The target is the reactive intermediate/imine deaminase of Enterococcus villorum: MFNHKLYMKFIMYVGDFIFVLGQLPVDPTTGEICSDDINAQTSPIMINISQLLGELELTMDDAVKTTCFLTDMNNYESFNQVYALYFSDRFPEKSAFQVVALLKGELVEIEWIFAKK

The starting design is an 88-residue helical minibinder: SIENRLLQAAIEELEAAKFDPNVNVSDEDLDRLIEMLEEGMEKGLTMEEVMRLLSEILLKVYEKMGYDKEKFLAFATDFMNALREAMQ

The site is a largely hydrophobic patch on the target's β-strands, made up of Met12, Val14, Phe17, Phe19 and Ile113, with Phe10 and Leu21 in adjoining loops. Around it lie the target's Leu6, Tyr7 and Phe69 and the acidic Asp16, Glu109 and Glu111. The binder covers the patch mainly with helices 3 and 4. All structures and outcomes here are computed predictions, and none has been checked by experiment.

Each mutant is made from, and compared with, the best design so far, called the baseline.

## Mutant 1: positions 59 and 62

Two mutations come together in binder helix 3: leucine 59 to isoleucine and tyrosine 62 to tryptophan. Leu59 rests on target Val14, and Tyr62 on target Phe17. Predicted binding is weaker, so the starting design remains the baseline. Ile59 keeps its contact, and Trp62 reaches both target residues. The indole may be too bulky, or the β-branched isoleucine may suit the helix less, but the two effects cannot be separated.

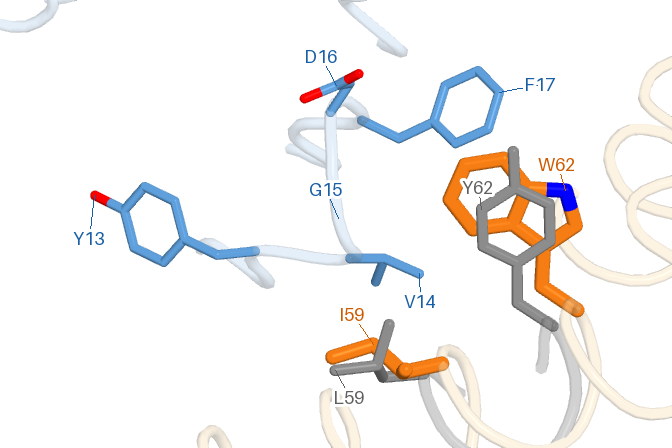
Leucine 59 to isoleucine and tyrosine 62 to tryptophan, with old side chains gray, new ones orange and target residues Tyr13 through Phe17 blue. Throughout, dashed lines are the polar contacts of just the one model drawn; the text follows the consensus of the predictions, so the two can differ.

## Mutant 2: position 62

Mutating tyrosine 62 to glutamate replaces the ring against target Phe17 with a smaller, acidic group. This is computed to be favorable and becomes the baseline. Glu62 only grazes target Val14 and Phe17, while contacts shift elsewhere: binder Arg84 gains a hydrogen bond to target Tyr7, and binder Leu6 meets target Phe10. The benefit may come from the binder settling differently on the site.

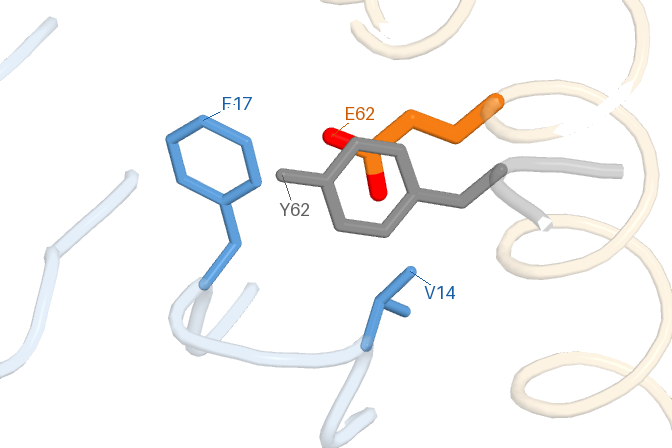
Tyrosine 62 to glutamate, beside target Val14 and Phe17.

## Mutant 3: position 72

In helix 4, phenylalanine 72 to methionine changes a residue lying across target Val14, Phe17 and Phe19. The mutant has weaker predicted binding and is dropped. Met72 loses Phe19 and hardly reaches the other two, suggesting that a thin, flexible chain cannot fill this aromatic corner as a ring does.

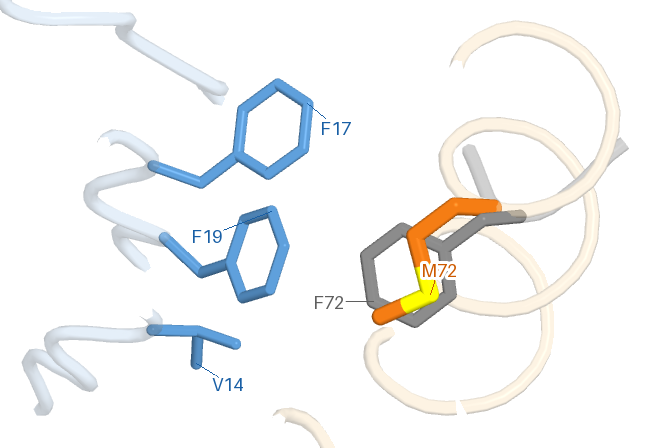
Phenylalanine 72 to methionine, with target Val14, Phe17 and Phe19.

## Mutant 4: position 87

The mutation is methionine 87 to isoleucine, at the end of helix 4, where the methionine touches target Leu6, Tyr7, Phe10 and Leu21. It is computed to be unfavorable, and Met87 stays. Isoleucine retains only Phe10, and binder Arg84 loses its hydrogen bond to target Tyr7. Reach probably matters here, since the shorter side chain is still hydrophobic.

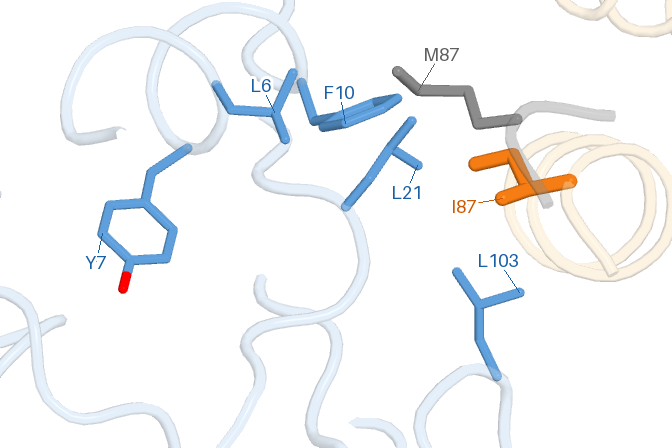
Methionine 87 to isoleucine, among target Leu6, Tyr7, Phe10 and Leu21.

## Mutant 5: positions 6 and 51

This mutant combines leucine 6 to methionine in binder helix 1 with methionine 51 to arginine in helix 3. Both original residues contact target Phe10. Predicted binding is stronger, and both mutations enter the baseline. The new side chains stay against Phe10, and Arg51 also reaches target Ile11. Arginine can plausibly lay its aliphatic stem on the target while leaving its charge in water, though this pair alone cannot show which mutation helps.

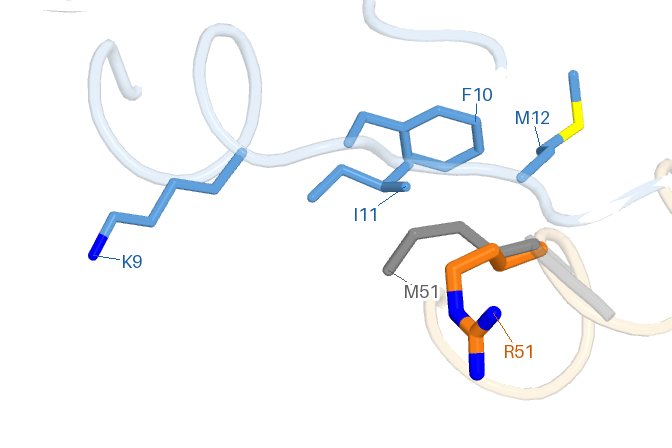
Methionine 51 to arginine, alongside target Lys9, Phe10, Ile11 and Met12.

## Mutant 6: position 51

Arginine 51 to glutamate reverses the charge of the side chain lying along target Phe10 and Ile11. The reversal is computed to be unfavorable and is not kept. Glu51 still touches Phe10 and forms a hydrogen bond to the Ile11 backbone, but binder Met87 loses target Leu6 and Tyr7. Such losses along helix 4 may outweigh the new bond.

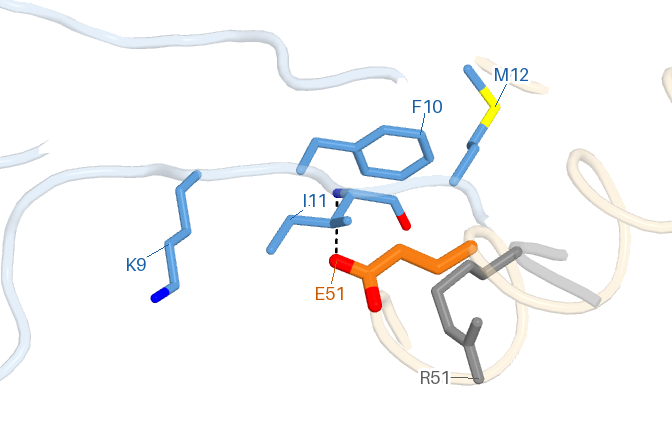
Arginine 51 to glutamate, with target residues Lys9 through Met12.

## Mutant 7: position 84

Arginine 84 to proline alters a helix 4 residue that hydrogen-bonds to target Tyr7, leans on Tyr7 and Phe69, and forms a salt bridge with target Glu109. Predicted binding is much weaker, and Arg84 is retained. The mutant cannot be placed reliably on the target. Proline offers neither polar interaction and lacks the backbone NH a helix relies on, so it probably harms both the contacts and their scaffold.

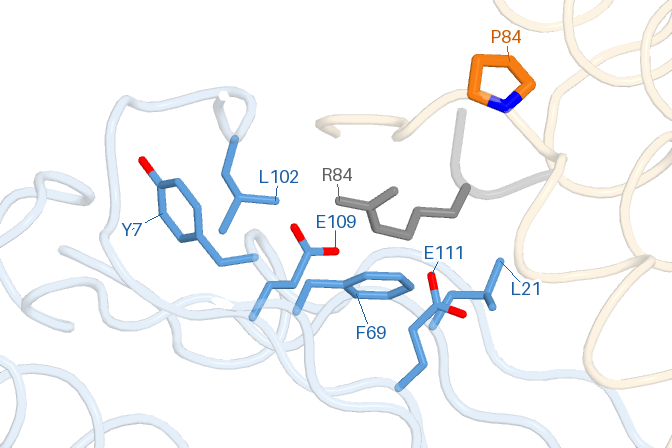
Arginine 84 to proline, with target Tyr7, Phe69, Glu109 and Glu111.

## Mutant 8: position 54

In helix 3, leucine 54 to tyrosine enlarges a residue that only brushes target Phe10 and Met12. The change is computed to be strongly unfavorable, leaving the baseline as it is. Tyr54 makes fuller contact with Met12, and binder Leu83 gains target Phe10 and Leu21, so the contacts do not explain the result. There may be too little room for a large ring with a polar tip.

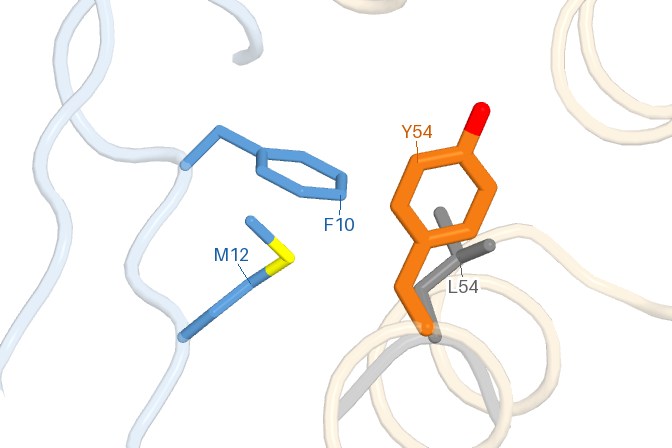
Leucine 54 to tyrosine, near target Phe10 and Met12.

## Mutant 9: position 51

Arginine 51 to methionine restores the starting residue in place of the one touching target Phe10 and Ile11, while keeping binder Met6. Predicted binding is far weaker, so arginine stays. Met51 contacts target Phe10 and Met12 but not Ile11, and binder Met6 comes away from Phe10. This reversal shows that Arg51 matters when Met6 is present, although the value of Met6 itself remains unsettled.

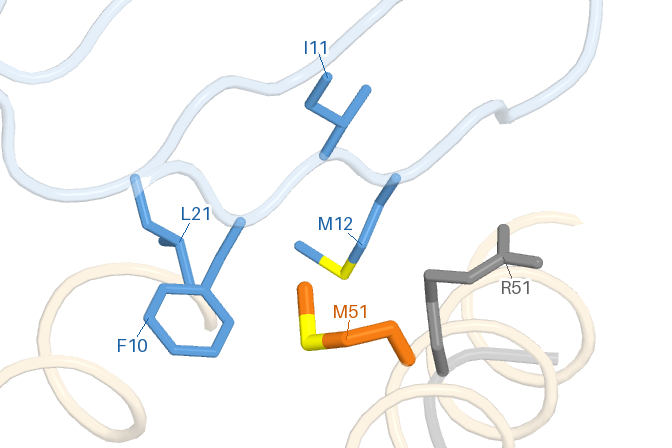
Arginine 51 to methionine, with target Phe10, Ile11, Met12 and Leu21.

## Mutant 10: position 55

Serine 55 to leucine puts a larger, hydrophobic group where helix 3 skims target Met12, Tyr13 and Val14. It is computed to be highly unfavorable and is discarded. No dependable bound arrangement emerges. The helix likely passes too close to the target strand here to accommodate leucine.

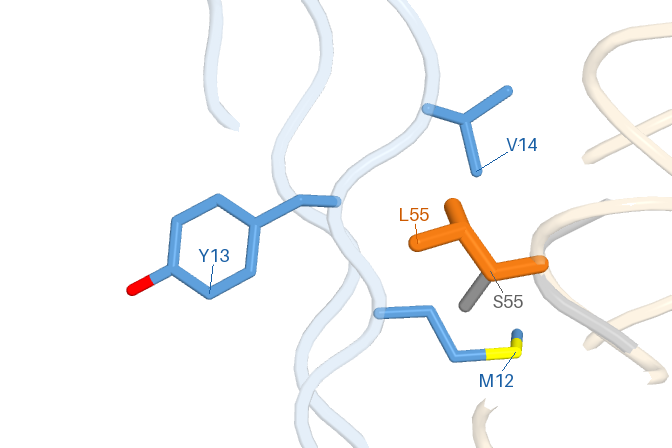
Serine 55 to leucine, overlaid on the baseline's pose beside target Met12, Tyr13 and Val14.

## Mutant 11: position 51

With arginine 51 to phenylalanine, an aromatic ring replaces the chain running along target Phe10 and Ile11. The result is much weaker predicted binding, and the baseline holds. Phe51 contacts target Phe10, Met12 and Leu21, while binder Met6 loses Phe10. Like methionine, it trades Ile11 for Met12, which suggests that hydrophobic residues here turn into the patch and disturb their neighbors.

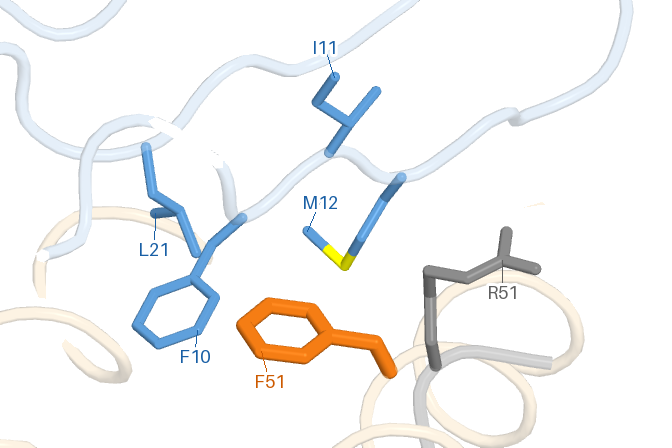
Arginine 51 to phenylalanine, among target Phe10, Ile11, Met12 and Leu21.

## Mutant 12: position 80

Methionine 80 to glutamine brings a polar amide to the part of helix 4 that covers target Met12, Phe19 and Leu21. Predicted binding is stronger, making this the new baseline. Gln80 lies against target Phe19, Glu111 and Ile113 and hydrogen-bonds to the backbones of target Val20 and Trp112. Binder Lys69 also gains a salt bridge with target Asp16. Because an amide both donates and accepts hydrogen bonds, it probably satisfies backbone groups that methionine can only cover.

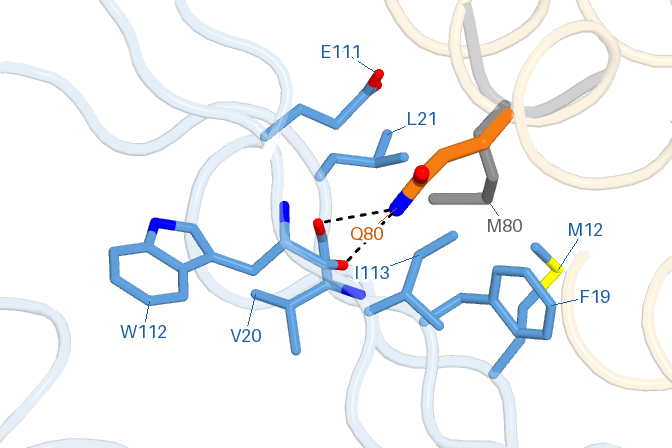
Methionine 80 to glutamine, with target Phe19, Val20, Glu111, Trp112 and Ile113.

## Mutant 13: positions 59 and 81

Leucine 59 to alanine in helix 3 is paired with asparagine 81 to threonine in helix 4. Leu59 sits on target Val14, while Asn81 has only marginal contact with target Phe69 and Glu111. Predicted binding is about the same, and neither mutation is adopted. Ala59 nearly loses Val14, whereas Thr81 meets Phe69 and hydrogen-bonds to Glu111. A loss and a gain may cancel, or both may matter little.

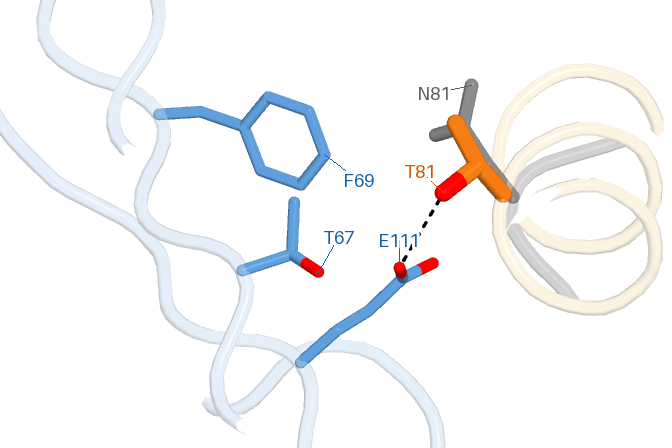
Asparagine 81 to threonine, near target Thr67, Phe69 and Glu111.

## Mutant 14: position 58

Leucine 58 to histidine changes a helix 3 residue seated on target Met12 and Val14. This is computed to be very unfavorable, so Leu58 remains. The binder's placement becomes too uncertain to assign contacts. Burying a polar imidazole against two nonpolar side chains would likely cost hydration with little in return.

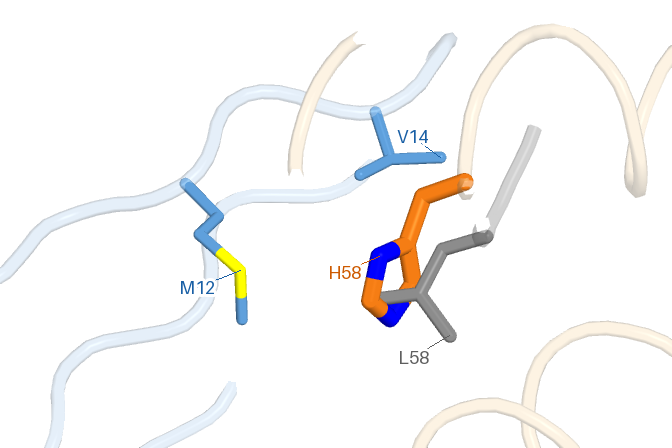
Leucine 58 to histidine, with target Met12 and Val14.

## Mutant 15: position 83

In helix 4, leucine 83 to methionine exchanges one hydrophobic residue for another at a contact with target Met12. Predicted binding is essentially unchanged, and the baseline keeps leucine. Met83 gives up Met12 and only brushes target Leu21, and the salt bridge from binder Lys69 to target Asp16 disappears. Neither lost interaction appears decisive.

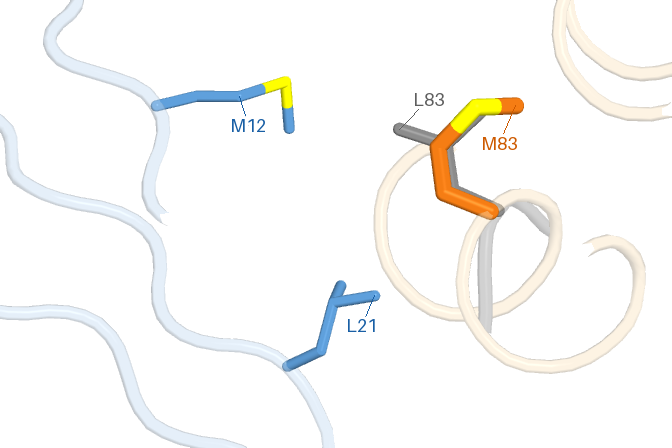
Leucine 83 to methionine, beside target Met12 and Leu21.

## Mutant 16: position 80

Glutamine 80 to phenylalanine puts a ring in place of the amide bonded to the backbones of target Val20 and Trp112. Predicted binding is far weaker, and the mutant is set aside. Phe80 touches a broad stretch of the target, including Phe10, Met12, Phe19 and Leu21, but makes neither hydrogen bond. Binder Leu58 and Leu83 both lose target Met12, so the ring may also wedge its neighbors away.

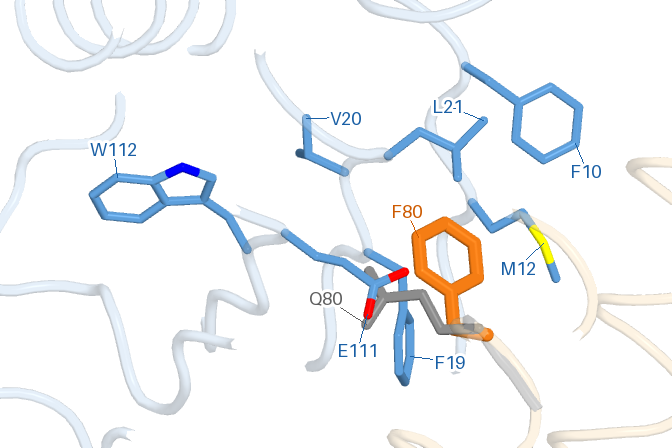
Glutamine 80 to phenylalanine, among target Phe10, Met12, Phe19, Val20 and Leu21.

## Mutant 17: position 58

Leucine 58 to phenylalanine adds hydrophobic bulk over target Met12 and Val14. The mutation is computed to be strongly unfavorable and is not carried forward. Phe58 keeps both contacts and adds target Phe19, which leaves the drop unexplained by contacts alone. Since histidine also fares badly, the difficulty may be fitting a flat, rigid ring here, whatever its polarity.

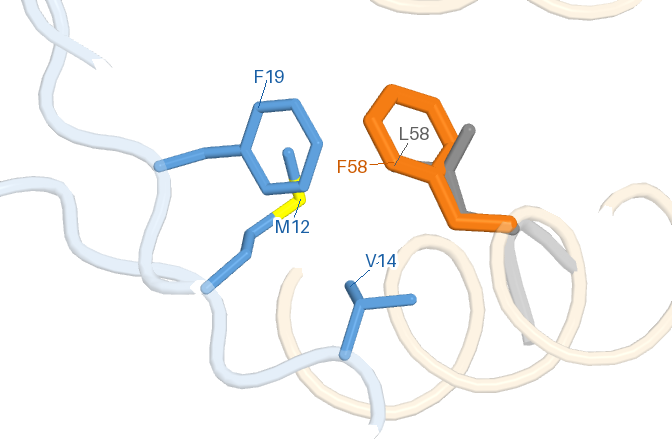
Leucine 58 to phenylalanine, with target Met12, Val14 and Phe19.

## Mutant 18: position 80

Glutamine 80 to glutamate keeps the shape of the side chain that bonds to target Val20 and Trp112 but makes it acidic. Predicted binding is much weaker, so Gln80 stays. Glu80 holds the Val20 backbone bond, loses the one to Trp112, and sits close to the negative target Glu111. The likely causes are charge repulsion and the carboxylate's inability to donate a hydrogen bond.

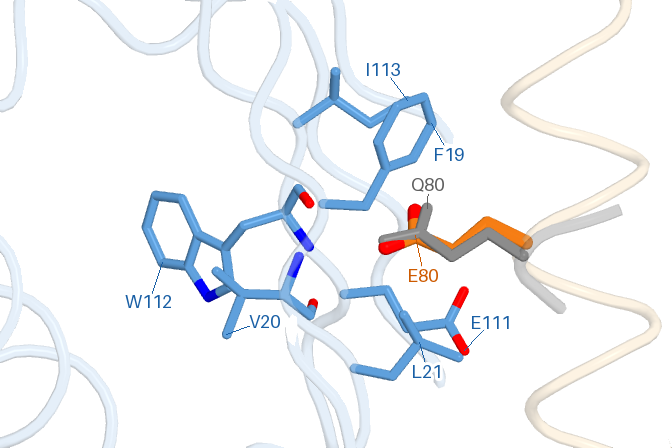
Glutamine 80 to glutamate, with target Phe19, Val20, Glu111 and Trp112.

## Mutant 19: position 62

Glutamate 62 to lysine flips the charge of a residue at the fringe of target Val14 and Phe17. It is computed to be unfavorable, and glutamate is kept. Lys62 settles on Phe17, while binder Lys69 loses both that ring and its salt bridge to target Asp16. The new lysine may crowd or repel Lys69.

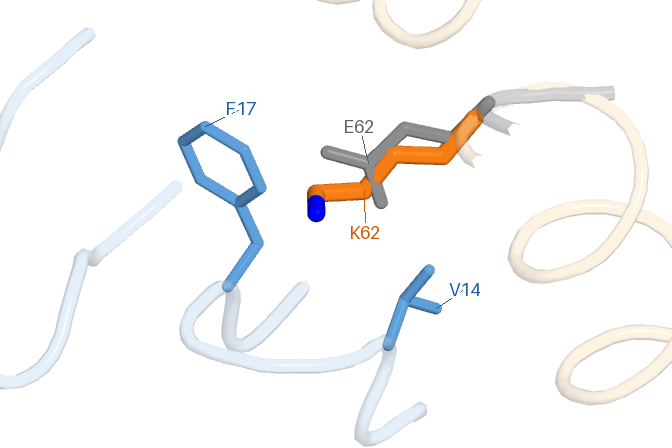
Glutamate 62 to lysine, beside target Val14 and Phe17.

## The resulting design

The best design overall is mutant 12, whose predicted binding is far stronger than the starting design's and whose interface is modelled with confidence. It carries leucine 6 to methionine, methionine 51 to arginine, tyrosine 62 to glutamate and methionine 80 to glutamine.

Its sequence is: SIENRMLQAAIEELEAAKFDPNVNVSDEDLDRLIEMLEEGMEKGLTMEEVRRLLSEILLKVEEKMGYDKEKFLAFATDFQNALREAMQ

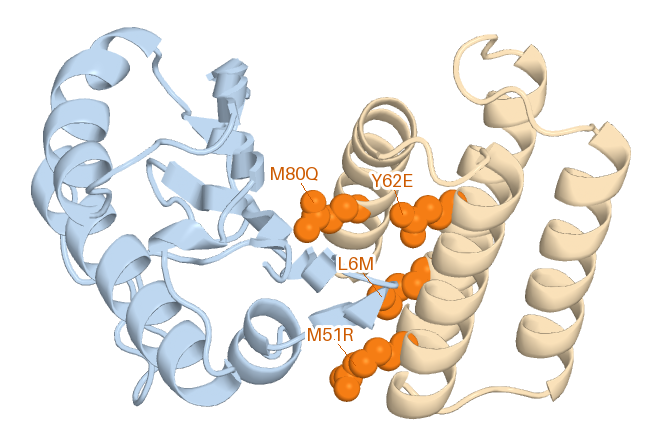
The whole final complex, with the target pale blue, the binder pale orange and the side chains that differ from the start as orange spheres.

## What the target wants

The predictions favor a fitted hydrophobic face on binder helices 3 and 4. That means leucine at 58 over target Met12 and Val14, phenylalanine at 72 against target Phe17 and Phe19, and a long methionine at 87 reaching target Leu6, Tyr7, Phe10 and Leu21. Binder Met47, Leu73 and Ala76 add to this face but are untested, and position 83 tolerates methionine.

They also favor a few well-placed polar side chains on the binder: glutamine at 80 to pair with the target backbone, arginine at 84 for target Tyr7 and Glu109, and arginine at 51 along target Phe10 and Ile11. At binder position 62, a glutamate that stays mostly clear of the target is preferred to tyrosine or lysine.

On the binder, the predictions argue against extra bulk at 54 and 55, rings at 58 and 80, acids at 51 and 80, hydrophobic replacements at 51, and proline at 84. Several mutants that add hydrophobic contacts have much weaker predicted binding, so shape and hydrogen-bond pairing appear to be better guides at this site than the amount of contact.